Researcher: The target is an ATP-binding protein from Actinomycetes.

Target sequence: MEVKIGVQHAPREIVLESGQTAEEVEQSVADALAGKAQLLSLTDDKGRKVLVPADRIAYVEIGEPTTRRVGFGAL

Starting binder: QTIRDLFREAGFRLILHPPDARRGIYWRARRGSTTIEFQIDERNREAILFAGRRVARLSFAKAREVIRELERDEDADPAAILRRFQ

Here is the predicted structure of the unmutated complex.
Amino acid sequence: MEVKIGVQHAPREIVLESGQTAEEVEQSVADALAGKAQLLSLTDDKGRKVLVPADRIAYVEIGEPTTRRVGFGAL
Amino acid sequence: QTIRDLFREAGFRLILHPPDARRGIYWRARRGSTTIEFQIDERNREAILFAGRRVARLSFAKAREVIRELERDEDADPAAILRRFQ
């Protein structure tokens, strides 16, 4: 699962592949954005940690974008 | 299948945003130039959908209908759709 993190005052997003479930990532991000944690801590698919100060998070895109969906064929 | 899953299947990228002056944490769904925002109220099994100035608190069933209409028409105006479901 691809996660993209917009960081305040940073010119580029942080991009990682996470082995965590979407729900696990969503909960970690929600906790950081709600002030329950001072750092967003995510683990990539190689076991490396990505740490972002919660007050520097501008947005988080969770999951791979489905940019090629057109019409109704996916039903 | 969750509301988030349906937006993804309809071709939207989903972005989680920090709270602002109007609301708590919310999702932004973007597809080309189309944007619709939402929050999930799991306790009441409702979604709160935001499009322009329009805000609609809908059951999951109605929210799914909104998303299916968005999927059918890439150029649909989400605010016009929401108006019909209120």

Every structure and outcome here is computed, not measured.

Would you expect H17N/I25P/F50W to help this binder engage the target?

Modeller: No, it should hinder engagement. Binder I25, in a loop, lies against target A30, L33 and A34, while H17 grazes the target and F50 has no steady contact. The variant cannot be placed reliably, and no single substitution can be blamed.

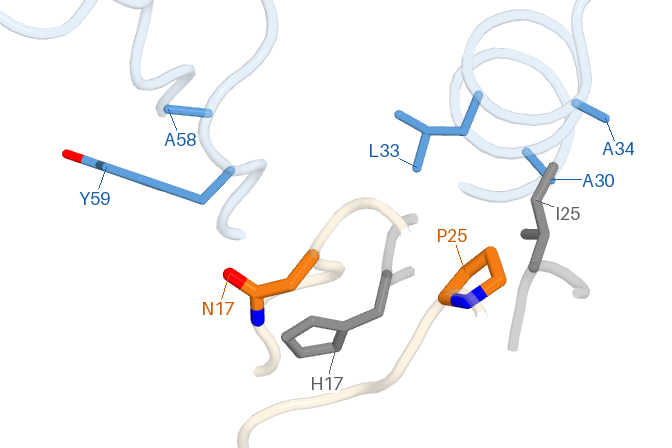
I25P and H17N near target A30, L33, A34, A58 and Y59, with old side chains gray, new ones orange and target residues blue. Dashes in these pictures mark polar contacts in a single prediction; the text goes by what most predictions agree on, which may be fewer bonds.

Researcher: How does I25P alone stack up against the incumbent?

Modeller: Behind it in predicted binding, again with an uncertain pose. In this background, proline may cover the target's hydrophobic helix patch less well than isoleucine, or constrain the loop awkwardly. The starting design stays.

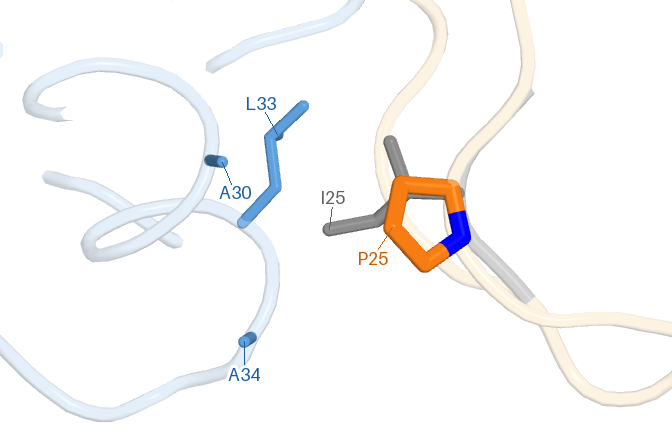
I25P overlaid on the earlier pose, with target A30, L33 and A34.

Researcher: True or false: F12M/W27F changes binding very little.

Modeller: False; predicted binding improves, and this becomes the incumbent. Loop residue M12 reaches target F72, whereas F27, on the second strand, loses tryptophan's contacts with target E26 and I62. The pose shifts, and binder R13 gains a salt bridge to target E2. Neither substitution can take sole credit.

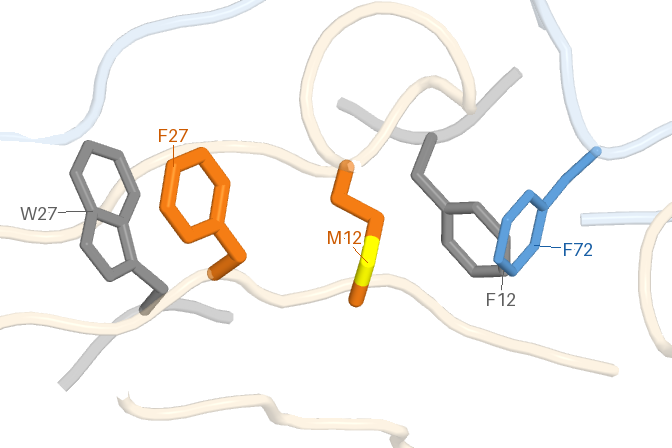
W27F and F12M with target F72, the old binder overlaid on the new pose.

Researcher: Would you expect L16M/H17Y/P18I to help?

Modeller: No, it should hinder engagement severely. In the incumbent, L16 on the first strand touches target V29 and I62 and hydrogen-bonds to the V60 backbone. Binder H17 meets target Y59, and P18 meets target L33. Changing all three leaves no dependable pose, perhaps by disturbing the strand pairing.

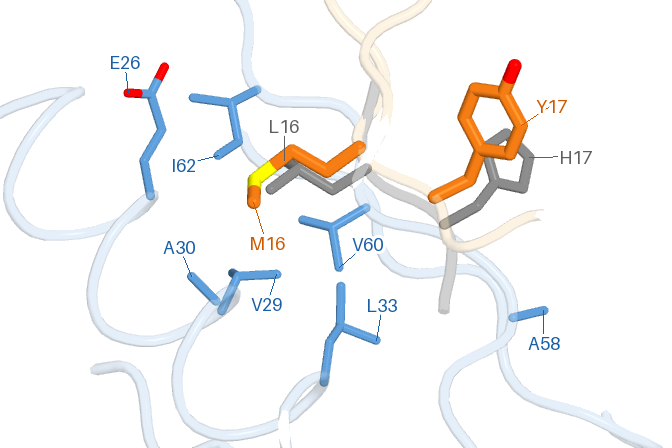
L16M and H17Y near target V29, L33, V60 and I62.

Researcher: How does R30Q compare with the incumbent?

Modeller: Far behind in predicted binding, with no trustworthy placement. Binder R30, on the second strand, only brushes target L75, so the contacts don't explain the loss.

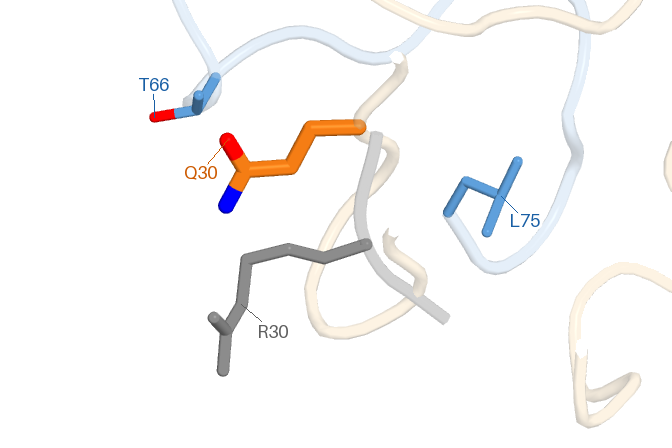
R30Q overlaid on the earlier pose, with target T66 and L75.

Researcher: True or false: I15F makes little difference.

Modeller: False; predicted binding improves greatly, and F15 is kept. On the first strand, isoleucine touches only target E61, whereas phenylalanine spans Y59 and E61. Its broad, nonpolar ring probably covers that strand surface better. The pose shifts, bringing binder I25 against target A30 and L33 and taking M12 off target F72.

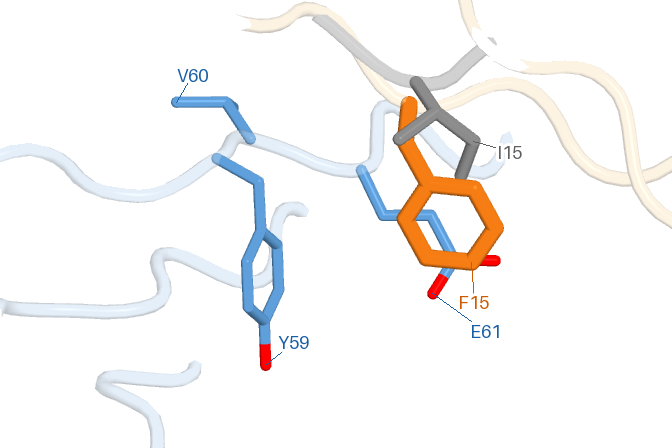
I15F beside target Y59, V60 and E61.

Researcher: Should R4P help engagement?

Modeller: Yes, it should, and it carries forward. Position 4, early in the binder's first helix, trades a salt bridge with target E26 for simple packing against it. Binder R8 gains a backbone hydrogen bond to target T66, and R13 reaches target P65. Proline often suits a helix's first turn, so it may help seat this one.

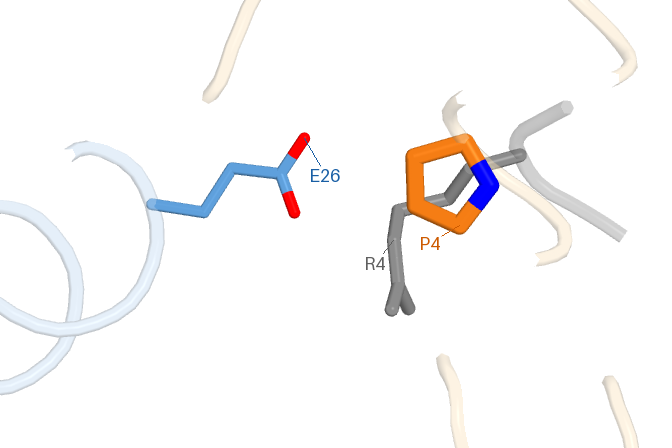
R4P beside target E26.

Researcher: Where does P4Y/R8Y/F15Y stand against the incumbent?

Modeller: Far behind in predicted binding, with the pose unresolved. The incumbent's R8, on the first helix, forms a salt bridge with target E26 and a hydrogen bond to the I62 backbone. Tyrosine cannot supply that charge, though the P4 and F15 contacts are also at stake.

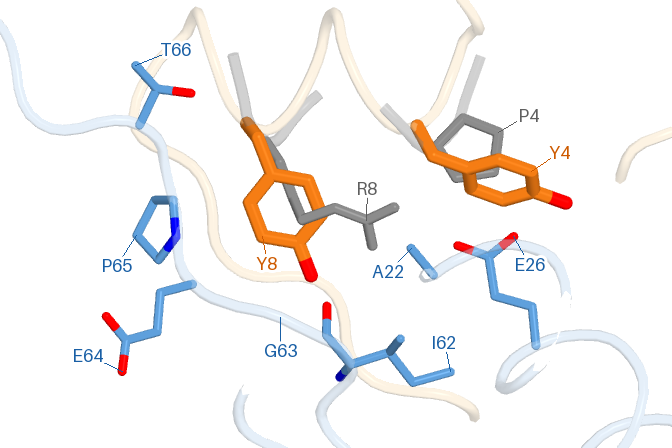
R8Y and P4Y overlaid on the earlier pose, near target E26, I62 and T66.

Researcher: True or false: L16M/P19N/E71K leaves binding much the same.

Modeller: False; predicted binding deteriorates. M16 keeps leucine's contacts and adds target E26, while N19 and K71 lose faint touches on target L33 and R68. Binder R8 loses its salt bridge to target E26, and I25 leaves target L33, which may outweigh the added packing.

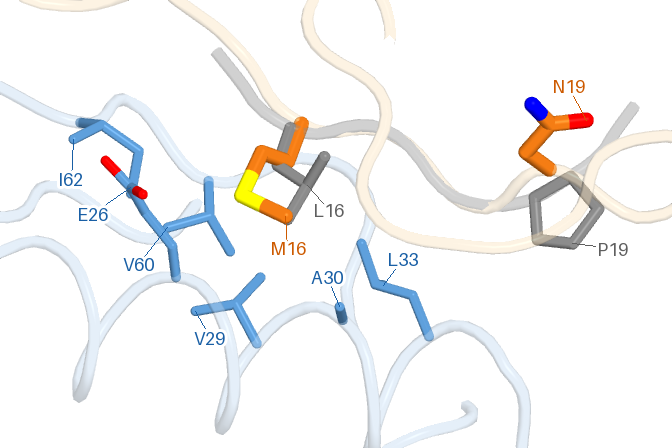
L16M and P19N near target E26, V29, L33 and I62.

Researcher: Would you expect L14M/I25P/E74D to help?

Modeller: Yes, it should, and all three join the incumbent. M14 preserves the first strand's backbone hydrogen bond to target I62, and D74 has no steady contact. P25 holds target L33 and A34 but loses A30. The contacts don't explain the gain. Since I25P alone hurt earlier, its effect may depend on the background, or its companions may compensate.

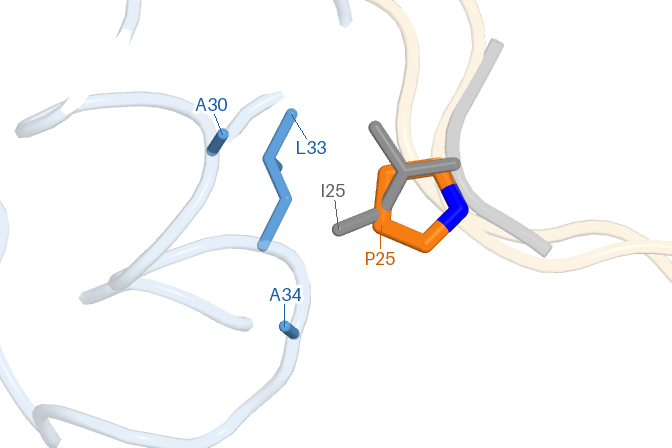
I25P beside target A30, L33 and A34.

Researcher: How does E9T stack up?

Modeller: Roughly level in predicted binding, so E9 stays. Either residue on this helix merely skims target T66, suggesting the charge matters little here.

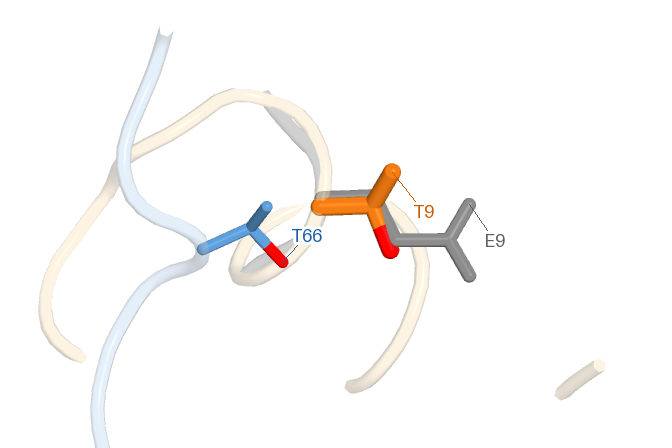
E9T beside target T66.

Researcher: True or false: F15H changes binding very little.

Modeller: False; predicted binding deteriorates sharply. Histidine still touches target Y59 and E61, but binder R13, L16 and P25 lose target P65, E26 and A34, respectively. A smaller, more polar ring seems to anchor the strand less well.

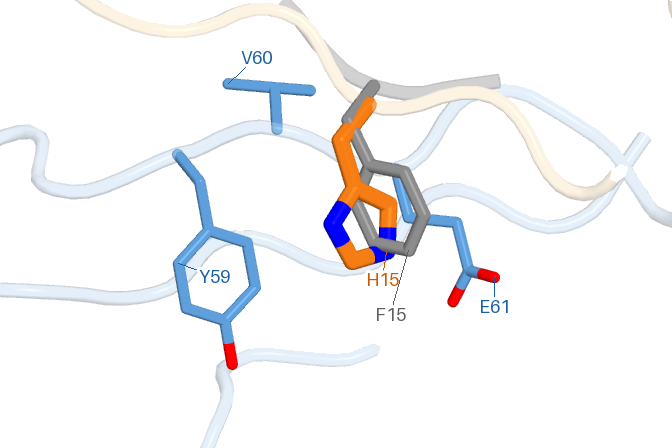
F15H beside target Y59, V60 and E61.

Researcher: Would you expect R13L to help?

Modeller: No, it should hinder engagement badly. Arginine on the first strand pairs with target E61 and rests against P65; leucine reaches only G63. Binder T2 and P4 also lose their contacts with the target's helix. The salt bridge likely helps position the whole binder.

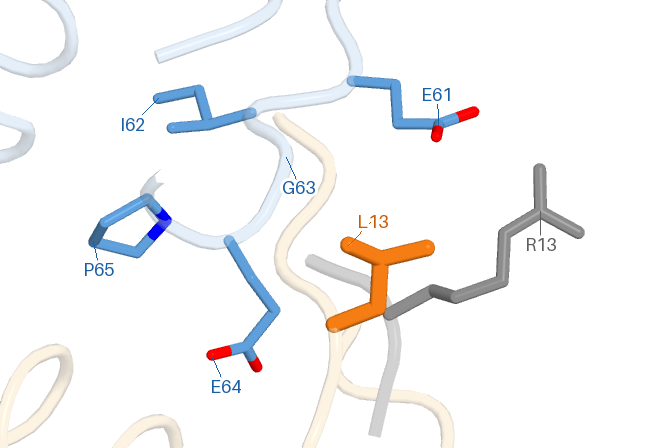
R13L near target E61, G63 and P65.

Researcher: How does R8Q/M14F/P18F compare?

Modeller: Far behind in predicted binding, with no settled pose. Q8 lacks the charge to pair with target E26. Bulky rings also replace M14, beside target I62, and P18, against target L33 and A58, so the cause is ambiguous.

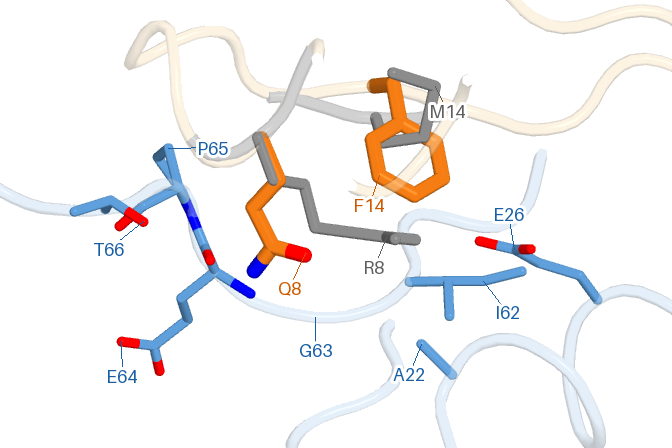
R8Q and M14F overlaid on the earlier pose, near target E26 and I62.

Researcher: True or false: G11D/M12F/F27Y has little effect.

Modeller: False; predicted binding falls steeply. D11 puts a negative charge near target E64, plausibly causing repulsion. F12 loses a glancing contact with target P65, and Y27 only grazes target E26, where the incumbent's phenylalanine sits snugly. Any of these could contribute.

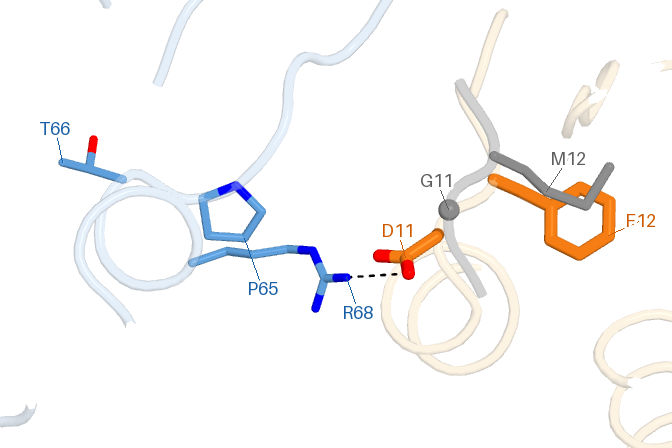
G11D and M12F near target P65, T66 and R68.

Researcher: Should D5I/R8E/P18T help?

Modeller: No, it should hinder engagement greatly, and the placement is unreliable. E8 reverses the charge that faces target E26, a likely penalty. However, T18 also replaces a proline touching target L33 and A58, and I5 replaces an aspartate skimming target A22.

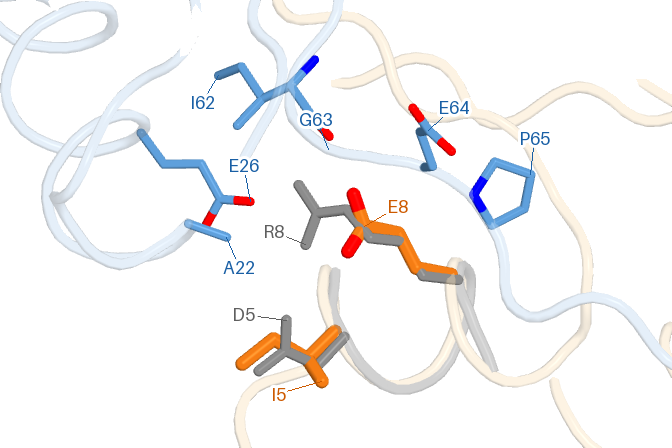
R8E and D5I overlaid on the earlier pose, near target A22, E26 and I62.

Researcher: How does R8W/E9D/E71Y fare against the incumbent?

Modeller: Far behind in predicted binding, without a credible pose. Binder E9 and E71 are peripheral, brushing target T66 and R68. Losing R8's salt bridge is the likeliest cause, although no round changes R8 alone.

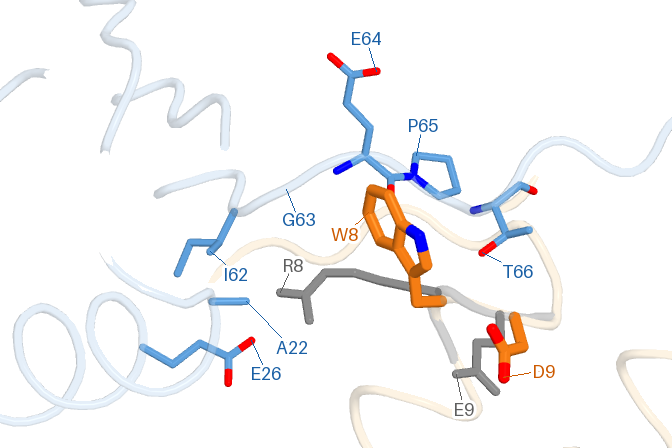
R8W and E9D overlaid on the earlier pose, near target E26, I62 and T66.

Researcher: True or false: F15V/L16I changes binding very little.

Modeller: False; predicted binding deteriorates markedly. Both positions keep their target partners, but binder H17 loses target Y59, P25 loses target A34, and R8 loses its hydrogen bond to target I62. These beta-branched side chains may fit less well despite being hydrophobic.

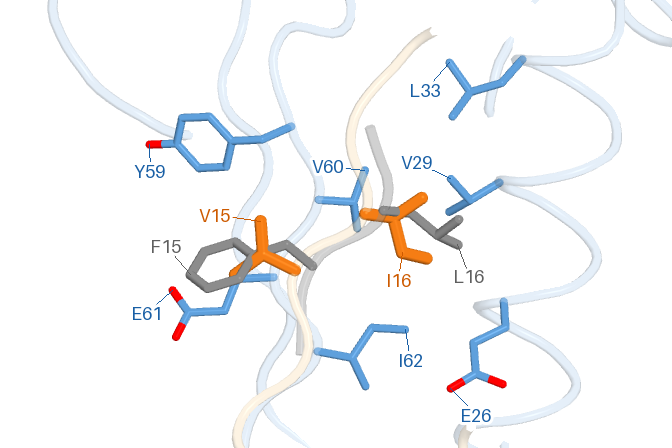
L16I and F15V near target E26, V29, Y59 and E61.

Researcher: Would you expect F15D/L16Q/E71A to help?

Modeller: No, it should hinder engagement severely. The binder adopts a different pose, with none of these positions in steady contact. Polar replacements probably forfeit the packing of F15 on target Y59 and of L16 on target V29, and aspartate may repel target E61.

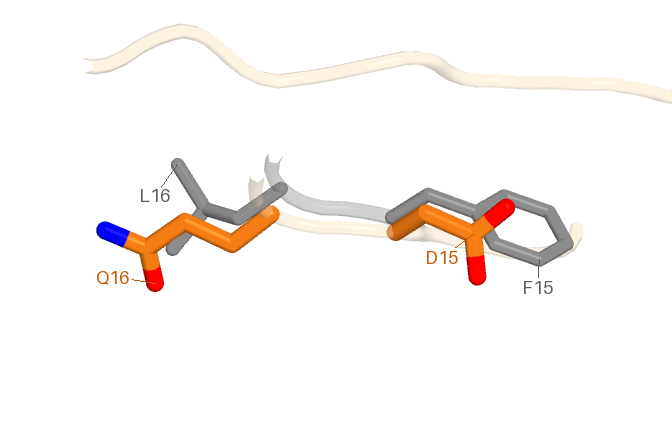
L16Q and F15D, the old binder overlaid on the new pose, with no target residue close enough to draw.

Researcher: Which design is best overall?

Modeller: The one from round ten, carrying R4P/F12M/L14M/I15F/I25P/W27F/E74D. Its modelled interface is confident, and its predicted binding far exceeds the starting design's.

Final binder: QTIPDLFREAGMRMFLHPPDARRGPYFRARRGSTTIEFQIDERNREAILFAGRRVARLSFAKAREVIRELERDDDADPAAILRRFQ

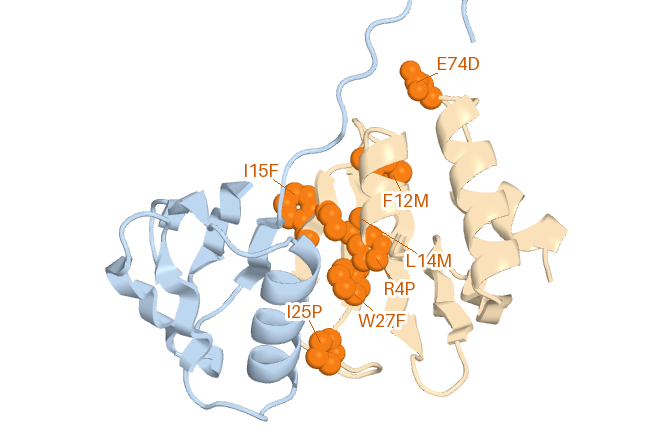
The final complex, with the target pale blue, the binder pale orange and changed side chains as orange spheres.

Researcher: What does this target want from a binder?

Modeller: The predictions favor a strand whose backbone pairs with target V60 and I62 through binder positions 16 and 14. Along it, they prefer phenylalanine at 15 over target Y59 and E61, and arginine at 13 to pair with E61, both supported by single substitutions. Leucine at 16 against target V29 and arginine at 8 facing target E26 also look important, though that evidence comes from combined substitutions.

Around this core, they favor proline at 4 beside target E26, and nonpolar residues at 18 and 25 covering target L33. They argue against smaller or polar residues at 15, removing the arginines at 8, 13 or 30, and probably adding negative charge near target E26, E61 or E64.